# Mutational analysis of a minibinder against a CopG domain-containing protein

The target was a ribbon-helix-helix CopG domain-containing protein from Thermoproteaceae, with the sequence: MSQVKEFDLTYNDLFRAPDKEGAIVSVRVHRKVKAVLEELAKREGLDGVSELVRYLIAGYLLGKYNIERPKEKVVVEPIVLTVNVQKGTPPIDEVEVDLVAEEVASVIRDVEDYVKKVKAGLVQKNPEIAMKLWKKLAKALKIAKRLGMEEEYVKLMRLKAQLSVIE

The starting design was an 89-residue minibinder: SLEAQIMQALRQATSLYRQILEVVKSPRELAQAAEAMRDTFKQVGQDMRAAERAGSEAERRRILSLALSRATNLREYLEALLAVKRRQQ

Predicted structure:
Amino acid sequence: MSQVKEFDLTYNDLFRAPDKEGAIVSVRVHRKVKAVLEELAKREGLDGVSELVRYLIAGYLLGKYNIERPKEKVVVEPIVLTVNVQKGTPPIDEVEVDLVAEEVASVIRDVEDYVKKVKAGLVQKNPEIAMKLWKKLAKALKIAKRLGMEEEYVKLMRLKAQLSVIE
Amino acid sequence: SLEAQIMQALRQATSLYRQILEVVKSPRELAQAAEAMRDTFKQVGQDMRAAERAGSEAERRRILSLALSRATNLREYLEALLAVKRRQQ
Repeated sequence: MSQVKEFDLTYNDLFRAPDKEGAIVSVRVHRKVKAVLEELAKREGLDGVSELVRYLIAGYLLGKYNIERPKEKVVVEPIVLTVNVQKGTPPIDEVEVDLVAEEVASVIRDVEDYVKKVKAGLVQKNPEIAMKLWKKLAKALKIAKRLGMEEEYVKLMRLKAQLSVIE
Repeated sequence: SLEAQIMQALRQATSLYRQILEVVKSPRELAQAAEAMRDTFKQVGQDMRAAERAGSEAERRRILSLALSRATNLREYLEALLAVKRRQQ
């Protein structure tokens, strides 16, 4: 599900530990589940369970998987999660991913701002600015598609349509 | 003809929009799709009327090519939106 778009979340909101506007979400889990999460975080080389949980939350918000409810019959055995995402894919390291995500978010902001101002009559159409935005938009679309950033891709496609209309 | 291609793209956009109304539940996303539909249809309508008044075939084709691009961009946006939403259901 693209909850990211519906609730206006950025890639940095999902993957970076917050600095000033952080909040704590806590949940009580079975002791065995906590132990499994600690082991999985260690296996993935993450900085503790907090980073693992943040990535799991990000995956859900990005629509990478769905919530499955327990069947009417009680499932007594815990489910062991094997997290081996993107192994074998040429990696974009965590720093590079953050820079790329901010680039896409920046393009979205720039195009939205320009389109909004032109439609409101606050800024005159400018072919030089429009050309620069078209180039940024094309690059951001390729990035979003390559990285599976589905919500950003849809938003970029919408902005492309809007930009072409006001041109 | 360019007019035929424009009308085909607009018909495709309309079909996609109807499906979006059935699949997409977010009021914000529905409002965004509706705005894109309204703005594109309005502008393409203006383009086609301007093309009828063009003083040369070259200018007429330029205007219609722009209209085709606008209709195509709308269709592609709606395709992307619908594809993402169906995958999430």

The site lay on a helical surface of the target, comprising K119 and the stretch from E150 to V165. Helix 3 of the binder ran along this stretch. At one end, binder R70 and N73 formed hydrogen bonds around target S164. In the middle, binder Y77, A80, L81 and V84 covered a largely nonpolar patch around target Y153, V154 and M157, and at the far end binder R87 paired with target E150. From helix 2, binder E35 and D39 formed salt bridges with target K119, while Q32 and Q43 rested against target R158 and V165, respectively.

All structures and binding outcomes described here were computed predictions, not measurements. Each mutant was made from the best binder up to that point, termed the incumbent, and compared with it.

## 1. L81→I

The prediction for L81→I was that binding fell sharply. In helix 3, L81 had packed against target V154, whereas isoleucine only grazed it, and the binder shifted. Since the two side chains are similarly hydrophobic, shape was the likely cause: isoleucine branches closer to the backbone and may not fill the same space.

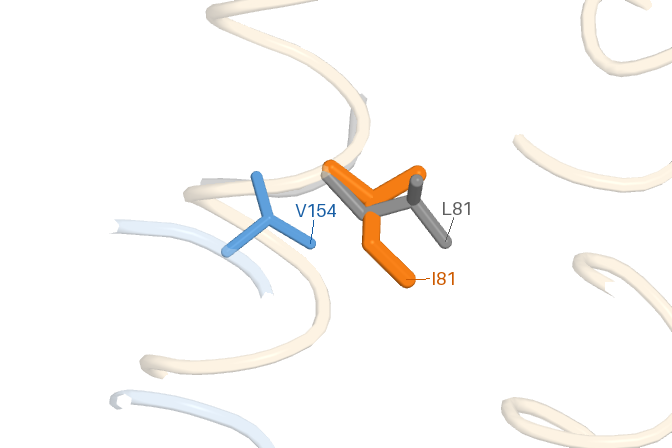
L81→I beside target V154, with the old side chain in gray, the new one in orange and the target in blue. In every panel, a dashed line is a polar contact in that particular model; only those that persist from model to model count as bonds in the text.

## 2. D39→A

The model estimated that D39→A diminished binding. Alanine at this helix 2 position gave up the salt bridge to target K119 and made only marginal contact with target V165. The binder moved, and its E35 also lost hold of K119, suggesting that D39 helped to position the helix beside the lysine.

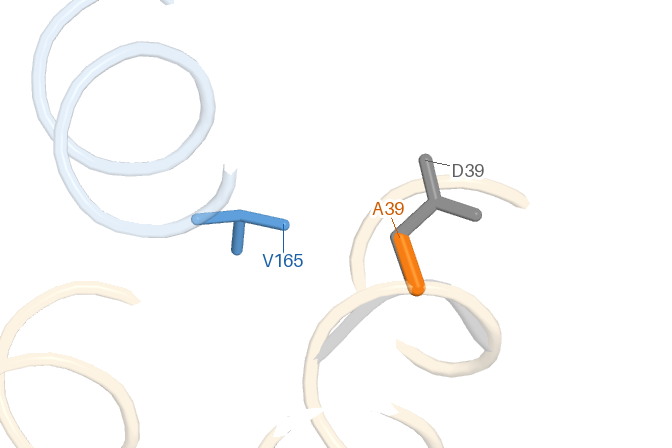
D39→A, shown with target V165.

## 3. R70→S

Carrying R70→S, the modelled complex appeared far less stable than that of the incumbent. From helix 3, R70 had lain against target S164 and V165 and hydrogen-bonded to their backbone. The mutant could not be placed reliably on the target, probably because serine is too short to supply either interaction.

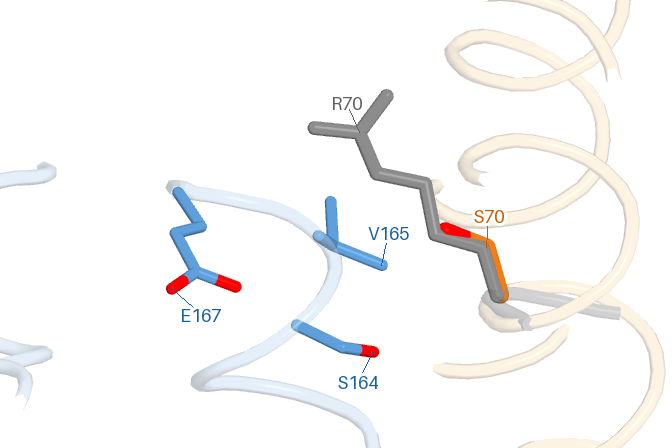
R70→S overlaid on the incumbent's pose, with target S164, V165 and E167.

## 4. E35→D and R70→W

For E35→D with R70→W, predicted binding was far lower, and no dependable pose emerged. Aspartate shortened a helix 2 side chain that had reached target K119, while tryptophan put a rigid ring where flexible arginine had bonded to the target backbone. The previous mutant made the loss of R70 a plausible cause, although the two mutations were not separated here.

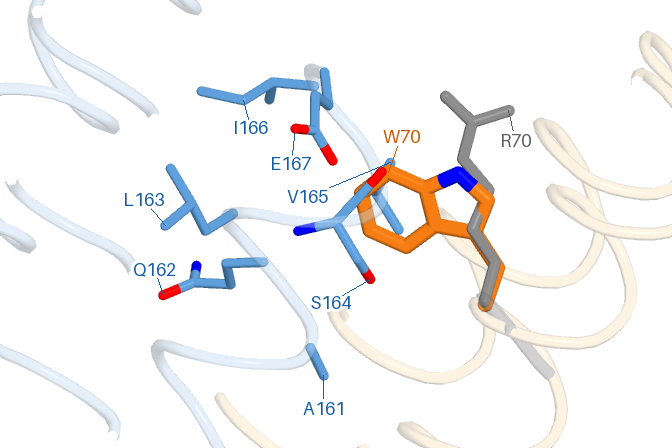
R70→W overlaid on the incumbent's pose, with target residues A161 to E167.

## 5. Y77→F and L81→F

The model estimated that Y77→F with L81→F greatly weakened binding. In helix 3, Y77 had covered target V154, M157 and R158, with L81 also meeting V154. The mutant's position on the target was uncertain. The missing hydroxyl at 77, the added bulk at 81, or both may have spoiled the fit.

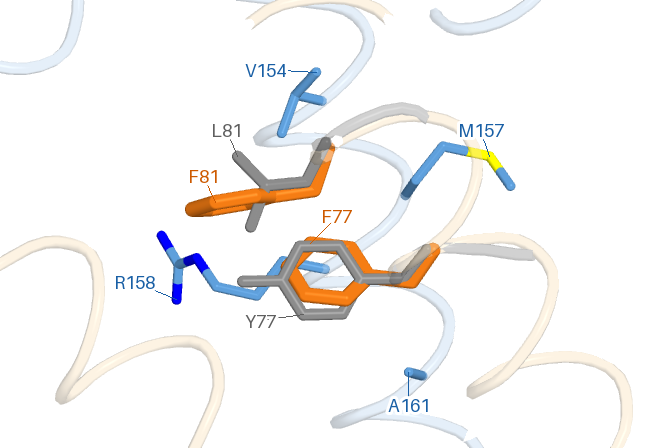
Y77→F and L81→F overlaid on the incumbent's pose, with target V154, M157, R158 and A161.

## 6. L81→R

With L81→R, the computed complex looked much less stable than the incumbent's and had no well-defined arrangement. The mutation replaced leucine's nonpolar contact with target V154 by a long, charged side chain. Burying that charge against a valine would be costly, which may explain the result.

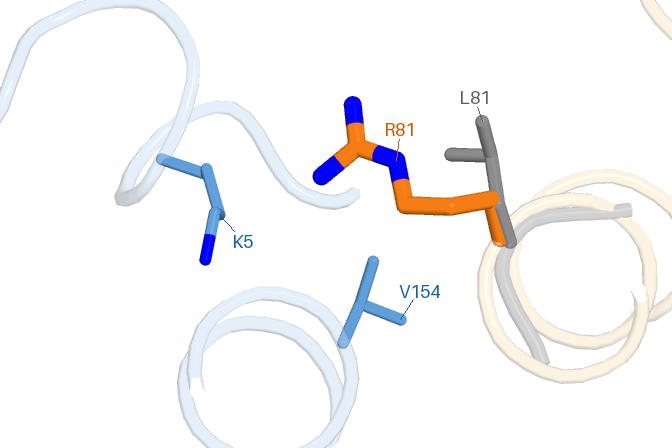
L81→R overlaid on the incumbent's pose, with target K5 and V154.

## 7. R70→Y

The call for R70→Y was a steep drop in predicted binding, without a trustworthy pose. Tyrosine offers bulk and a hydroxyl, but it apparently could not reproduce arginine's hydrogen bonds to the backbone of target S164 and V165. Taken with serine, this suggested that position 70 needed both reach and suitably placed donors.

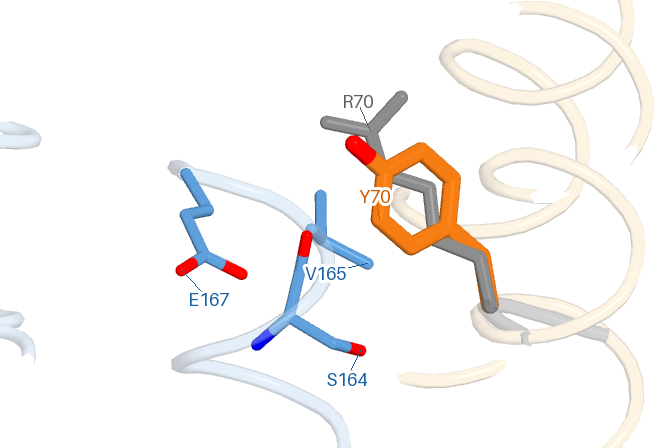
R70→Y overlaid on the incumbent's pose, with target S164, V165 and E167.

## 8. N73→R

By the model's estimate, N73→R severely reduced binding. In helix 3, N73 had fitted against target K160 and A161 and hydrogen-bonded to target S164. No convincing placement was found for the mutant. Arginine was probably too large for this close approach, and it also brought positive charge near target K160.

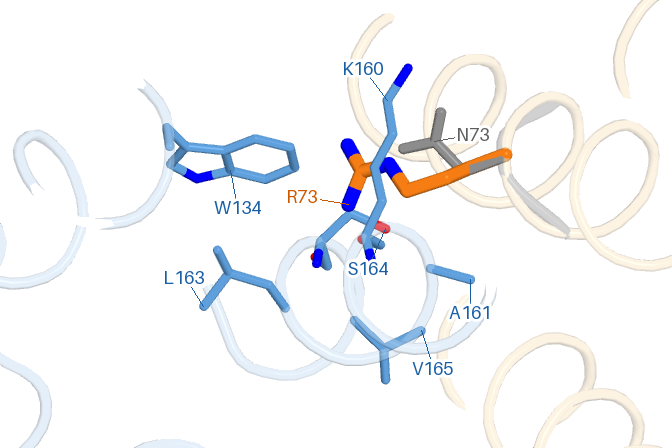
N73→R overlaid on the incumbent's pose, with target residues including W134, K160, A161 and S164.

## 9. R28→K and Q43→G

Carrying R28→K and Q43→G, both in helix 2, the predicted complex appeared far less stable than the incumbent's. Neither residue at position 28 engaged the target consistently. Glycine removed the packing of Q43 against target V165, and a new contact between binder A80 and target M157 did not compensate. Glycine also tends to destabilize helices, making Q43→G the likelier cause, though it was not tested alone.

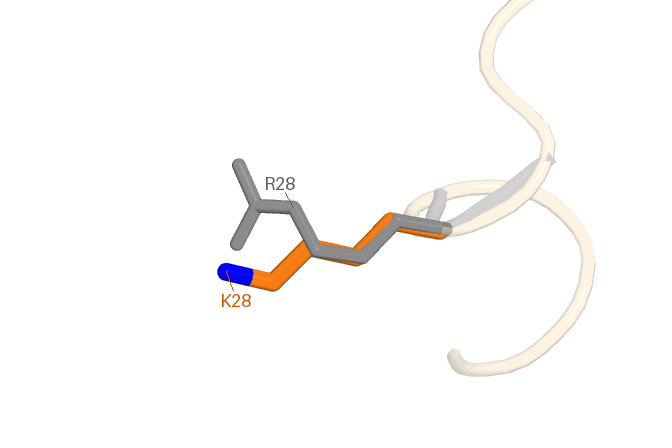
R28→K, with no target residue near enough to be drawn.

## 10. E35→D and K85→Q

For E35→D with K85→Q, predicted binding was essentially flat, and the starting design remained the incumbent. The shorter D35 lost the salt bridge to target K119, while position 85 in helix 3 made no persistent contact before or after. The binder shifted, and its A80 gained contact with target M157. The E35 bridge therefore seemed dispensable, unless the other changes had offset its loss.

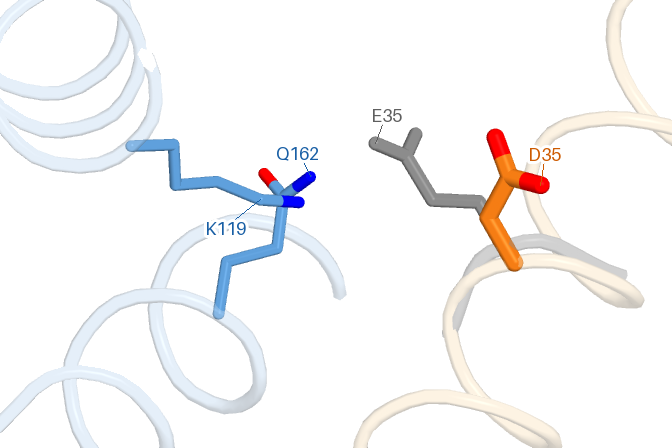
E35→D, shown with target K119 and Q162.

## 11. Y77→Q

The model estimated that Y77→Q greatly diminished binding, leaving the pose unresolved. Glutamine can form hydrogen bonds, but it lacks the broad ring that had lain across target V154, M157 and R158. This pointed to packing as an important part of the tyrosine's role.

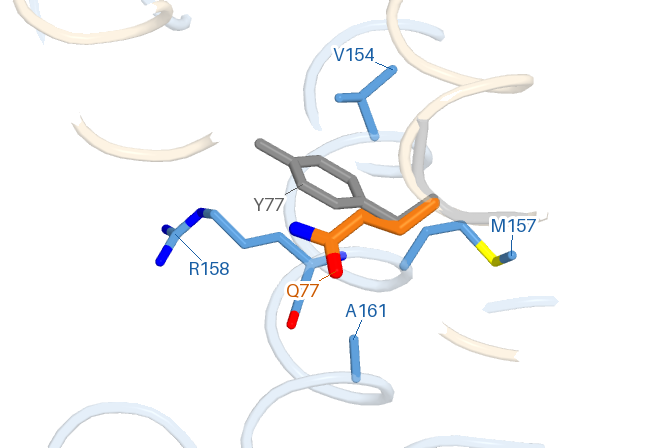
Y77→Q overlaid on the incumbent's pose, with target V154, M157, R158 and A161.

## 12. I20→V and S26→A

With I20→V and S26→A, the modelled complex appeared more stable than the incumbent's, and both mutations were carried forward. Position 20 lay in binder helix 1 and position 26 in the following loop. Neither had sustained contact with the target in either design, so their contacts did not explain the gain. An effect on the binder's own fold was possible, but could not be assigned to either mutation.

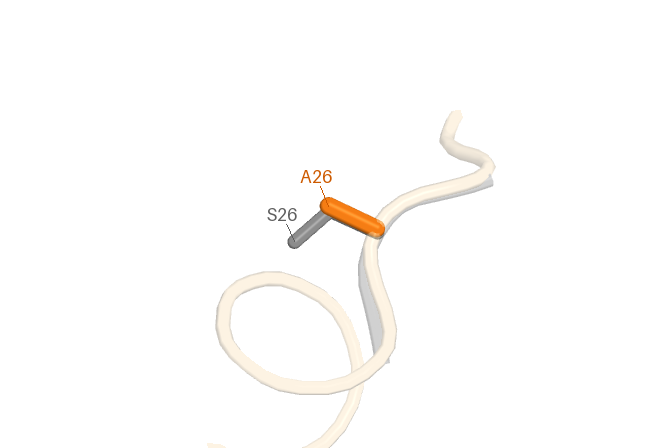
S26→A, with no target residue near enough to be drawn.

## 13. R70→K and A80→I

The prediction for R70→K with A80→I was a large loss of binding. In the new incumbent, R70 hydrogen-bonded to the backbone of target S164 and E167, and A80, further along helix 3, sat against target Y153 and M157. The mutant had no reliable binding geometry. Lysine keeps the charge but lacks arginine's spread of donors, and isoleucine may have crowded a space suited to alanine. Either could have been responsible.

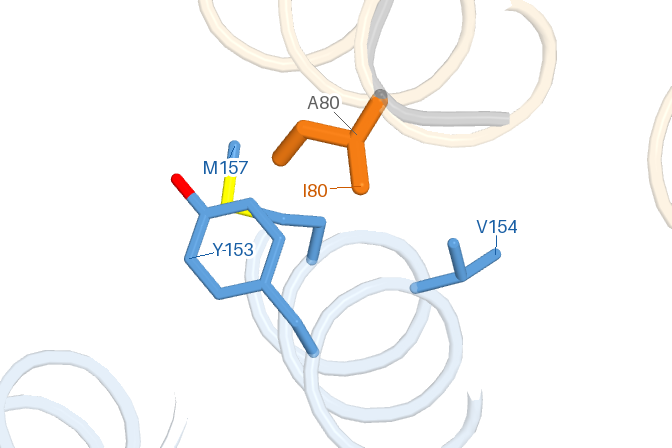
A80→I overlaid on the incumbent's pose, with target Y153, V154 and M157.

## 14. Y77→S and R87→K

According to the model, Y77→S with R87→K strongly impaired binding, and the binder could not be positioned with confidence. Serine removed the ring that met target M157 and R158, while lysine shortened the helix 3 partner of target E150. Loss of the ring would be consistent with Y77→Q, but a contribution from R87→K could not be excluded.

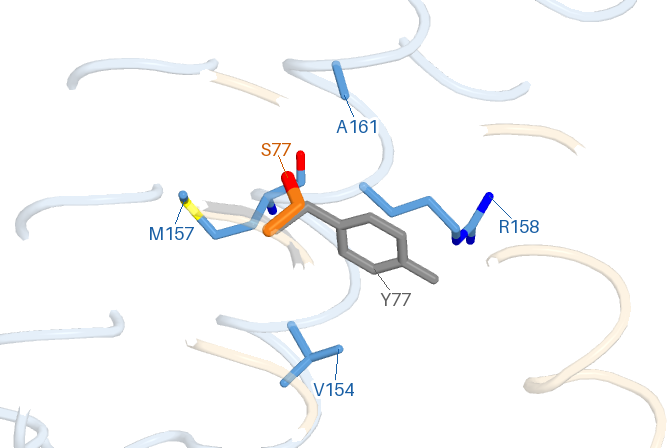
Y77→S overlaid on the incumbent's pose, with target V154, M157, R158 and A161.

## 15. A36→T

Carrying A36→T, the computed complex appeared more stable than the incumbent's, and the mutation was retained alongside I20→V and S26→A. In helix 2, A36 had made no lasting contact with the target, whereas threonine formed a hydrogen bond to target Q162. The gain plausibly came from placing a hydroxyl within reach of this polar residue while adding little bulk.

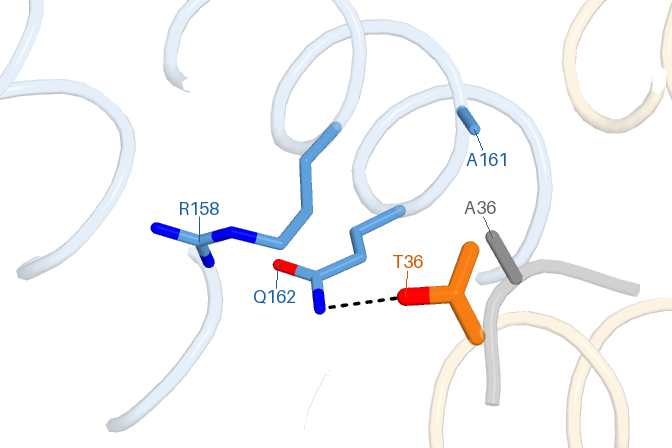
A36→T, shown with target R158, A161 and Q162.

## 16. Y77→M and L81→R

For Y77→M with L81→R, expected binding was far below the incumbent's, with no credible pose. Flexible methionine replaced the ring against target M157 and R158, and arginine again replaced the leucine against target V154. Because L81→R had already been highly damaging alone, this mutant revealed little about methionine at 77.

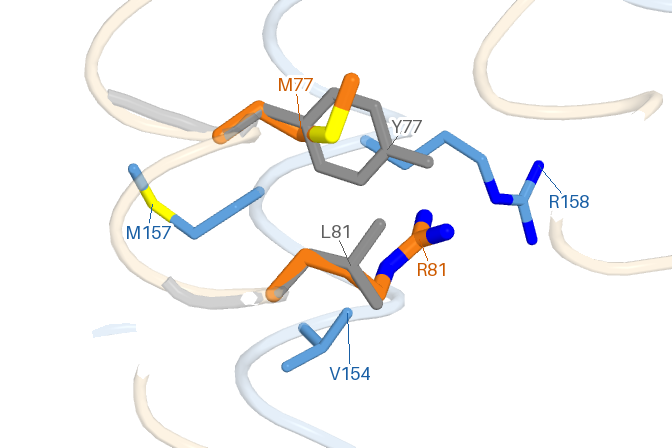
Y77→M and L81→R overlaid on the incumbent's pose, with target V154, M157 and R158.

## 17. R87→M

The model estimated that R87→M greatly reduced binding. The salt bridge to target E150 disappeared, methionine found no stable partner, and the binder shifted. As methionine retains much of arginine's length but none of its charge, the ion pair probably anchored this end of helix 3.

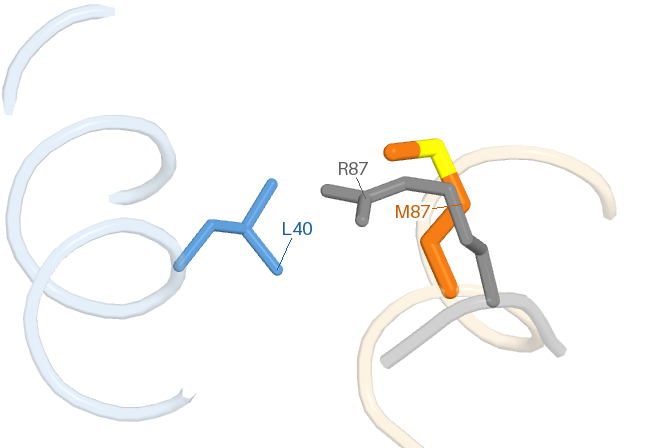
R87→M in the mutant's pose, shown with target L40.

## The final design and the preferences of the target

The best design overall was mutant 15, which carried I20→V, S26→A and A36→T: SLEAQIMQALRQATSLYRQVLEVVKAPRELAQAAETMRDTFKQVGQDMRAAERAGSEAERRRILSLALSRATNLREYLEALLAVKRRQQ

It was predicted to bind better than the starting design, and its interface was modelled with confidence. Most of the original contacts persisted, joined by hydrogen bonds from binder T36 to target Q162 and from binder Q88 to target E151. Binder E29 also lay near target E151, a possible repulsion that no mutant tested.

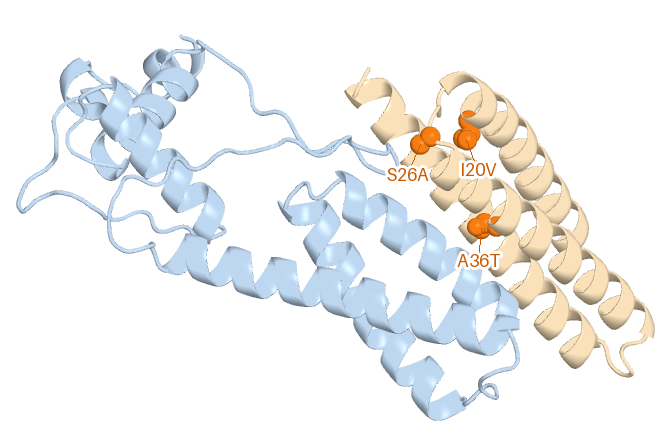
The final complex, with the target in pale blue, the binder in pale orange and the side chains that differ from the start as orange spheres.

The predictions favored a binder whose helix 3 fitted closely over the target's nonpolar patch and was secured by polar contacts at both ends. In the middle, this meant tyrosine at 77 against target M157 and R158 and leucine at 81 against target V154. Binder A80 and V84 completed that surface, although neither was varied alone. The ends favored arginine at 70 for the target backbone near S164, a compact asparagine at 73 for S164 as well, and arginine at 87 for target E150.

On helix 2, the predictions favored aspartate at 39 opposite target K119, threonine at 36 for target Q162 and probably glutamine at 43 against target V165, while position 35 seemed more tolerant. Away from the interface, binder V20 and A26 were favored as a pair. The changes to avoid were replacing R70, removing the ring at 77, placing β-branching or positive charge at 81, introducing a long basic side chain at 73, and neutralizing D39 or R87.